The binder covered a largely helical face of a FAS1 domain-containing protein from Sphingomonadales, where nonpolar patches lay among small polar residues and acidic side chains.

Target sequence: MFNAPKIILASSLLALVPACSSELSEENQELLDARIADEAKPTNLIAVLQANPDLSTASTLLGLSGVGAELDGDGSYTAFAASNEVYNKMDAEKLSELMHADNKDALADITKYSLVEGSMTSADIAKAITDGGGTASITTLQGGVIKASMEGDKIVLEDGAGNKINITQADVESTNGTLHVIDAILMPK

The starting design, a 63-residue minibinder: SFYLRRLKRILKYLAKKYPSFPVLFKVAIKMIDKYEDGDDDEDELLEFLGYLFYHFGNFLRQQ

Structure prediction before any mutation:
Amino acid sequence: MFNAPKIILASSLLALVPACSSELSEENQELLDARIADEAKPTNLIAVLQANPDLSTASTLLGLSGVGAELDGDGSYTAFAASNEVYNKMDAEKLSELMHADNKDALADITKYSLVEGSMTSADIAKAITDGGGTASITTLQGGVIKASMEGDKIVLEDGAGNKINITQADVESTNGTLHVIDAILMPK
Amino acid sequence: SFYLRRLKRILKYLAKKYPSFPVLFKVAIKMIDKYEDGDDDEDELLEFLGYLFYHFGNFLRQQ
Repeated sequence: MFNAPKIILASSLLALVPACSSELSEENQELLDARIADEAKPTNLIAVLQANPDLSTASTLLGLSGVGAELDGDGSYTAFAASNEVYNKMDAEKLSELMHADNKDALADITKYSLVEGSMTSADIAKAITDGGGTASITTLQGGVIKASMEGDKIVLEDGAGNKINITQADVESTNGTLHVIDAILMPK
Repeated sequence: SFYLRRLKRILKYLAKKYPSFPVLFKVAIKMIDKYEDGDDDEDELLEFLGYLFYHFGNFLRQQ
């Protein structure tokens, strides 16, 4: 169980003190300002997913998969996360089966397929497409390949199952990589 | 059990009231059913519910 309620409550109470007092010492004001700035800054990919209400299902799946621990190193990553709109169209029975502990390896497999070692912005992907003569092959943490190409000005991804997936929000920055929001789940097969 | 039946009723209400957030509530209902049938253990259900209510809290703060 997360300790988020205690952390949220403490942060809220501390943030109220400076608004009510002209008596704060300069040292106390500097400490509070640093804490507020730290809480406002973007953090790692996991925290970016957790903070975005449109990515709550993807965040939940990442947590249940156990794959998030593999992102703790010094490396940078690219994450492709389907929005809640995508998951809200899925059969809830099928999604609950994916979340079952007996299927944790399958969940980890799909989750790793949505992750790429190295931080790739949309500009980096577009360059890889140009360097590849119109198609880029991107190897995922799962080992399977995502193909990227251009349709007009838009990057289109093709997964191992042959589905075409669009990036709907690109270049969400984090301390350890780049997040792209997509309009379908990337399937390795 | 009485508590799980009440929880399912609450989850069904929330899924209807917040249509932009309904799949996680529907998944929770399915997981409770599996737990009541003996297919899952309590720790798995509680872990999922933790994620669910954390994200629902964030959703409400943005309303």

All structures and outcomes here came from computation, and none was measured. The binder's second helix lay along the target's Tyr87 to Ser96, and its third crossed Ser56 to Leu64. Every mutation was in the binder, and the residues it contacted belong to the target unless stated otherwise.

## Step 1: positions 34 and 51

Per the model, Lys34 to Ser with Tyr51 to Ile probably impaired recognition severely. Lys34 had formed a salt bridge with Glu93 and a hydrogen bond to Ser96, while Tyr51 had rested on Thr60, Gly63 and Leu64. Losing the charge or the ring could have mattered, but no reliable pose emerged.

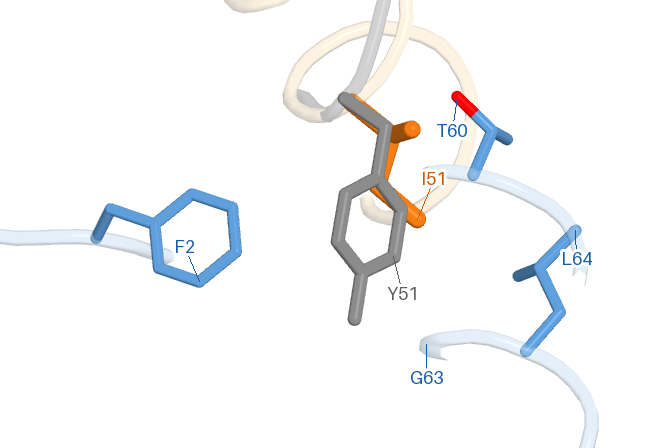
Tyr51 to Ile, overlaid on the earlier pose near Thr60, Gly63 and Leu64, with the old side chain gray, the new one orange and target residues blue. These views use one predicted model apiece and draw its polar contacts as dashes; a bond that most other predictions lack is treated as absent in the text.

## Step 2: positions 30 and 51

The variant with Lys30 to Tyr and Tyr51 to Leu was predicted to bind less favorably than the running best. Lys30 had touched Ala92 and paired with Glu93, a salt bridge that tyrosine cannot make. The variant's placement was uncertain, leaving its contacts unknown.

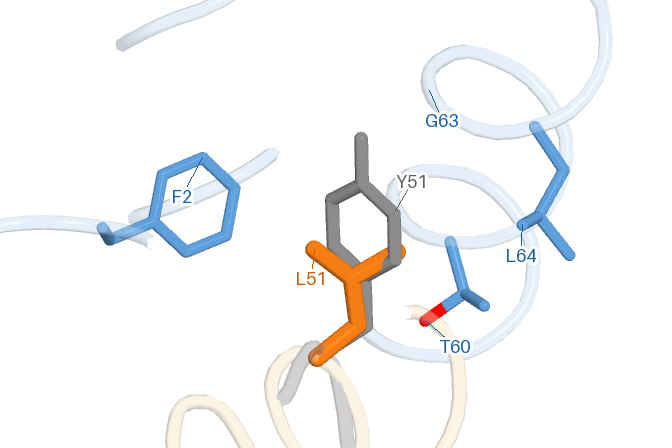
Tyr51 to Leu, overlaid on the earlier pose near Thr60, Gly63 and Leu64.

## Step 3: positions 40 and 51

For Asp40 to Ile with Tyr51 to Leu, predicted binding deteriorated. Ile40 still touched His100 but lost the hydrogen bond, and Leu51 kept Thr60 and Leu64 but lost Gly63. A flat ring may cover the exposed backbone at a glycine better than a branched chain does.

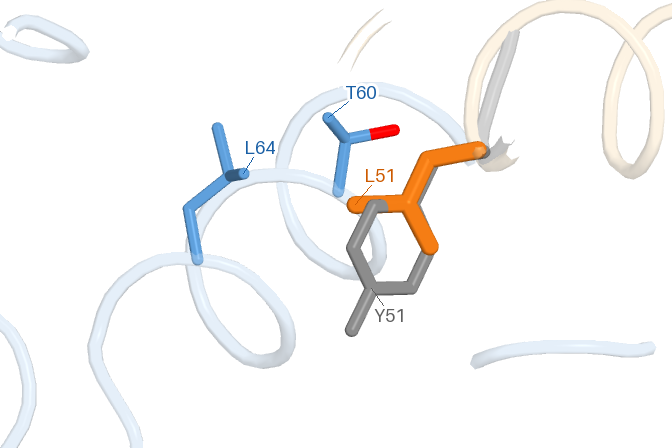
Tyr51 to Leu beside the target's Thr60 and Leu64.

## Step 4: positions 27 and 34

Val27 to Ala was paired with Lys34 to Asp, and predicted affinity fell sharply. The model could not place the variant confidently. Alanine would fill less of the space Val27 had occupied against Ala92, Leu95 and Ser96, and aspartate would bring a like charge toward Glu93.

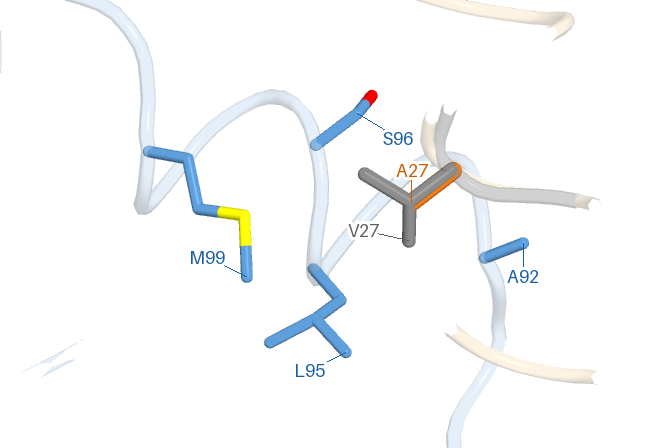
Val27 to Ala, overlaid on the earlier pose near Ala92, Leu95 and Ser96.

## Step 5: positions 39 and 55

Asp39 to His with His55 to Gln probably weakened recognition greatly, according to the model. Asp39 had only grazed His100, whereas His55 had leaned on Ser56 and hydrogen-bonded to Ser59. That made His55 the likelier loss, though there was no dependable pose to check.

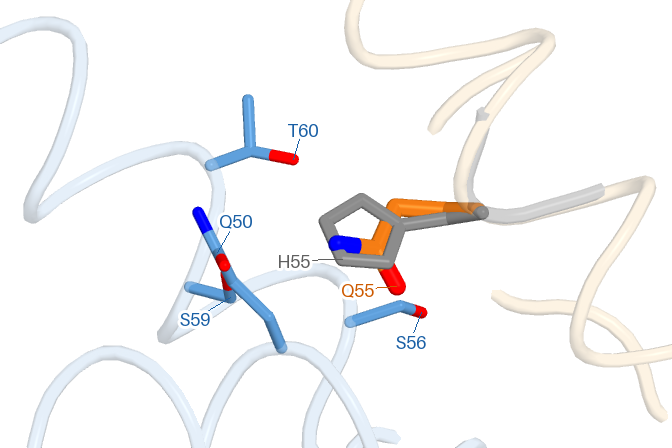
His55 to Gln, overlaid on the earlier pose near Ser56 and Ser59.

## Step 6: positions 23 and 44

The variant with Val23 to Ile and Glu44 to Trp was computed to bind far more favorably and became the running best. Ile23 kept Tyr87 and Asn88, including a backbone hydrogen bond, and traded Leu95 for Ala92.

Glu44 had touched only Ala101. Trp44 spread across Leu64, Met99, His100, Ala101 and Lys104 and hydrogen-bonded to the Met99 backbone, although the binder's Asp40 let go of His100. Covering this partly nonpolar patch plausibly helped, but neither mutation was tested alone.

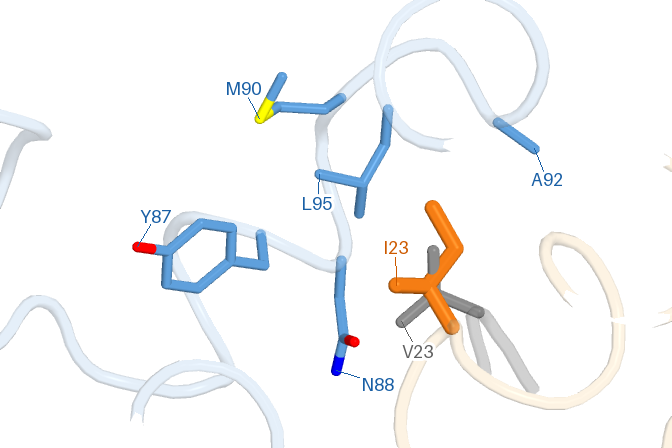
Val23 to Ile among the target's Tyr87, Asn88, Ala92 and Leu95.

## Step 7: positions 44 and 54

With Trp44 to Phe and Tyr54 to Phe, predicted binding held about steady, and neither was kept. Phe44 lost Lys104 and the hydrogen bond but retained the other four partners, while Phe54 still met Gln50. This suggested that aromatic coverage mattered more at position 44 than the hydrogen bond.

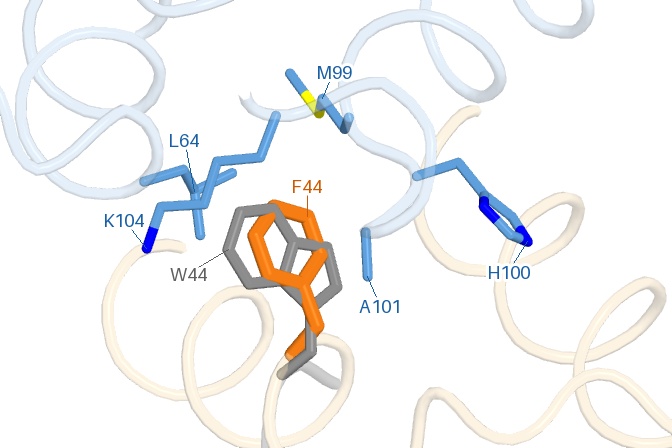
Trp44 to Phe with the target's Leu64, Met99, His100, Ala101 and Lys104.

## Step 8: positions 48 and 54

Next came Phe48 to Asp with Tyr54 to Glu, and computed affinity worsened greatly. Phe48 had lain against Thr60, Leu64 and Met99, and Tyr54 against Gln50. No trustworthy pose resulted, but burying a carboxylate beside leucine and methionine would probably be costly.

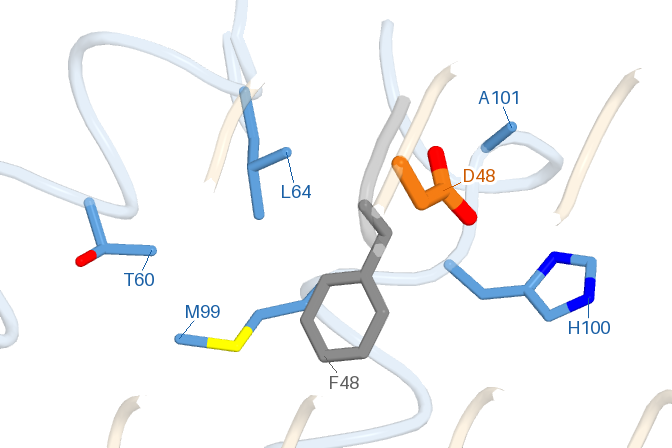
Phe48 to Asp near the target's Thr60, Leu64 and Met99.

## Step 9: positions 51 and 53

The model indicated that Tyr51 to Asn with Phe53 to Lys probably impaired recognition badly. Asn51 held only Thr60, and the pose shifted. Phe53 had made no lasting target contact, whereas Lys53 reached Ser12 and Leu16 near the target's N-terminus. These new contacts evidently did not compensate.

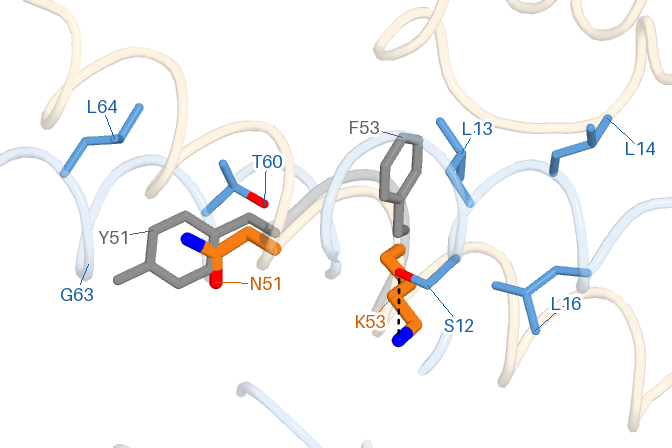
Tyr51 to Asn and Phe53 to Lys, with the target's Ser12, Leu16, Thr60, Gly63 and Leu64.

## Step 10: positions 3 and 55

In simulations, the variant with Tyr3 to Leu and His55 to Asn was predicted to bind far less favorably than the running best. Position 3 made no stable target contact in either form. Asn55 kept Ser56 but lost Gln50, and its hydrogen bond moved from the Ser56 backbone to Thr60. The pose shifted and the binder's Tyr51 left Leu64, suggesting that histidine had helped seat this helix.

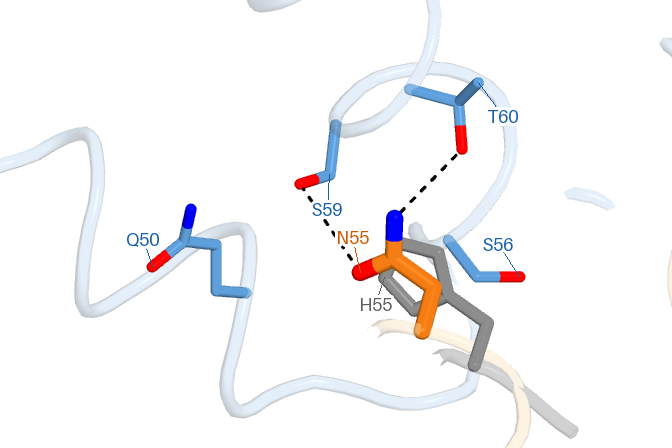
His55 to Asn near the target's Gln50, Ser56, Ser59 and Thr60.

## Step 11: positions 20 and 22

For Ser20 to Leu with Pro22 to Arg, predicted binding improved, giving a new running best. Ser20 had lacked a consistent partner, but Leu20 lay against Pro53, Asp54 and Asn84, with a backbone hydrogen bond to Asn84. Pro22 had touched Asn84, whereas Arg22 met Asn88 and hydrogen-bonded to its backbone.

The binder's Pro19 and Phe21 also gained contacts, so the whole loop may have settled more closely. The gain belonged to the pair.

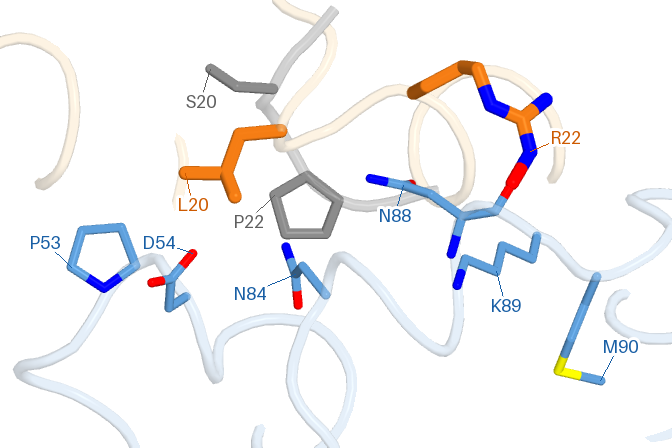
Ser20 to Leu and Pro22 to Arg beside the target's Pro53, Asp54, Asn84 and Asn88.

## Step 12: positions 24 and 55

Leu24 to Ser was combined with His55 to Thr, and predicted affinity dropped steeply. Ser24 replaced packing against Ser56 and Thr57 with a hydrogen bond to Thr57. Thr55 kept Ser56 but lost Gln50 and the bond to Ser59. The pose shifted, perhaps because both smaller side chains left gaps.

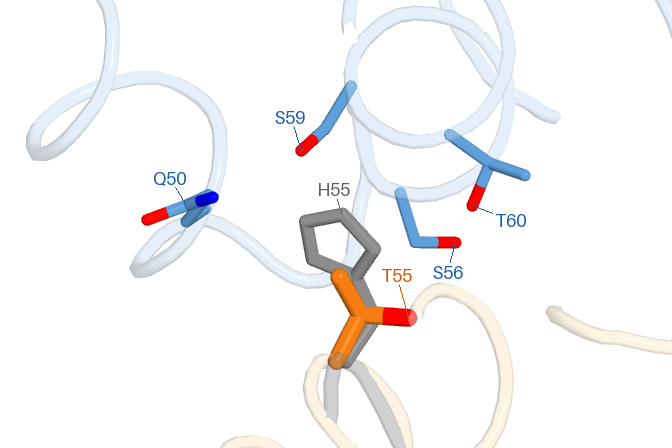
His55 to Thr near the target's Gln50, Ser56 and Ser59.

## Step 13: positions 23 and 62

Per the model, Ile23 to Leu with Gln62 to Ile probably impaired recognition. Leu23 kept its predecessor's partners and added Met90. Ile62 stayed on Pro53 but could not reproduce glutamine's hydrogen bond to the Ala51 backbone. That loss may have contributed, as may the binder's Met31 leaving Met99 and its Trp44 leaving His100.

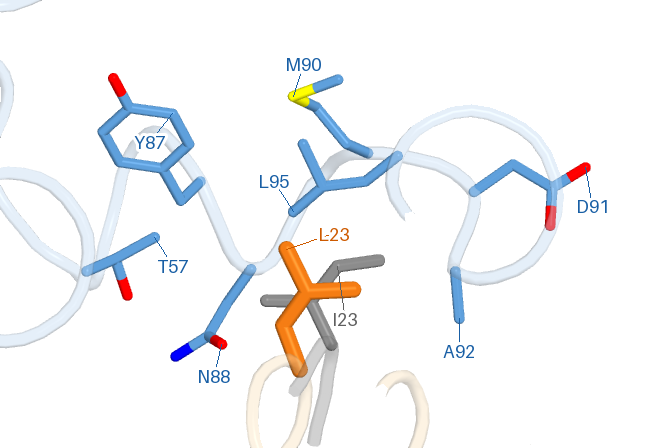
Ile23 to Leu among the target's Tyr87, Asn88, Met90, Ala92 and Leu95.

## Step 14: positions 20 and 51

The variant with Leu20 to Gln and Tyr51 to Phe was computed to bind much less favorably than the running best. Gln20 kept the backbone hydrogen bond to Asn84 but lost the packing against Pro53, Asp54 and Asn84. Phe51 retained all of tyrosine's partners, which pointed toward position 20 without excluding a role for the hydroxyl.

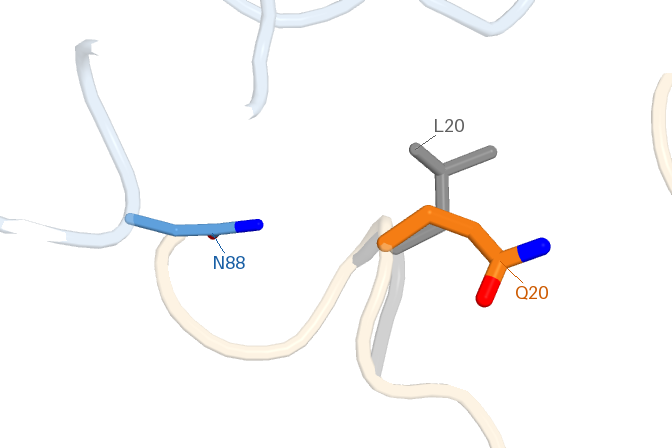
Leu20 to Gln, shown with the target's Asn88.

## Step 15: positions 20 and 61

With Leu20 to Ile and Arg61 to His, predicted binding was about unchanged, and neither was adopted. Ile20 kept Pro53, Asp54 and the backbone bond but no longer packed against Asn84, and the binder's Phe21 lost Pro53. Neither residue at position 61 engaged the target consistently. A branched nonpolar side chain at position 20 seemed sufficient.

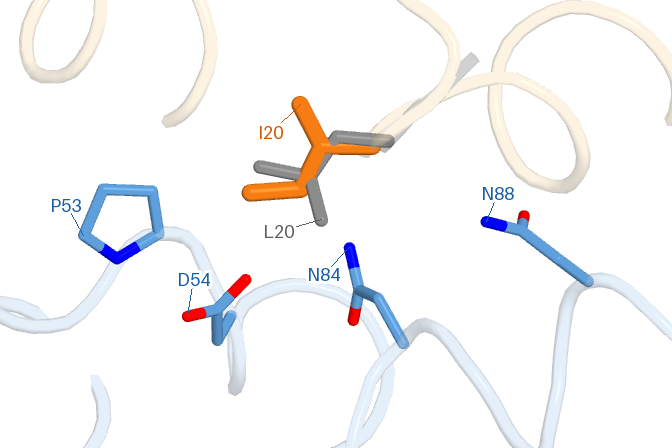
Leu20 to Ile near the target's Pro53, Asp54 and Asn84.

## The resulting design

The best design overall came from step 11 and carried Ser20 to Leu, Pro22 to Arg, Val23 to Ile and Glu44 to Trp. It was predicted to bind far better than the start, with a confidently modelled interface.

Final sequence: SFYLRRLKRILKYLAKKYPLFRILFKVAIKMIDKYEDGDDDEDWLLEFLGYLFYHFGNFLRQQ

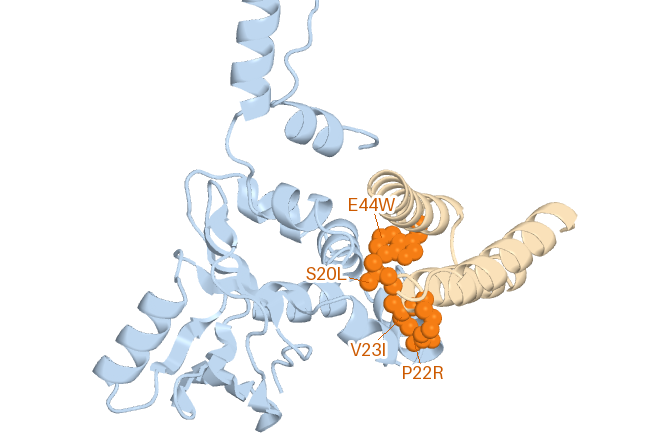
The final complex, with the target pale blue, the binder pale orange and side chains that differ from the start as orange spheres.

Because mutations came in pairs, each preference remained an inference. The predictions favored an aromatic ring at binder position 44 over the target's Met99 to Ala101, and leucine or isoleucine at 20 against Pro53, with Arg22 nearby at Asn88. They also favored nonpolar bulk from the binder's Ile23, Leu24, Val27 and Phe48, and Tyr51 across the target's Gly63.

Among polar contacts, they favored keeping the binder's Lys30 and Lys34 facing the target's Glu93 and Glu97, His55 beside Ser56 and Ser59, and Gln62 at the Ala51 backbone. They argued against shrinking the packing residues, making them polar, replacing His55, or putting acids at binder positions 34 and 48.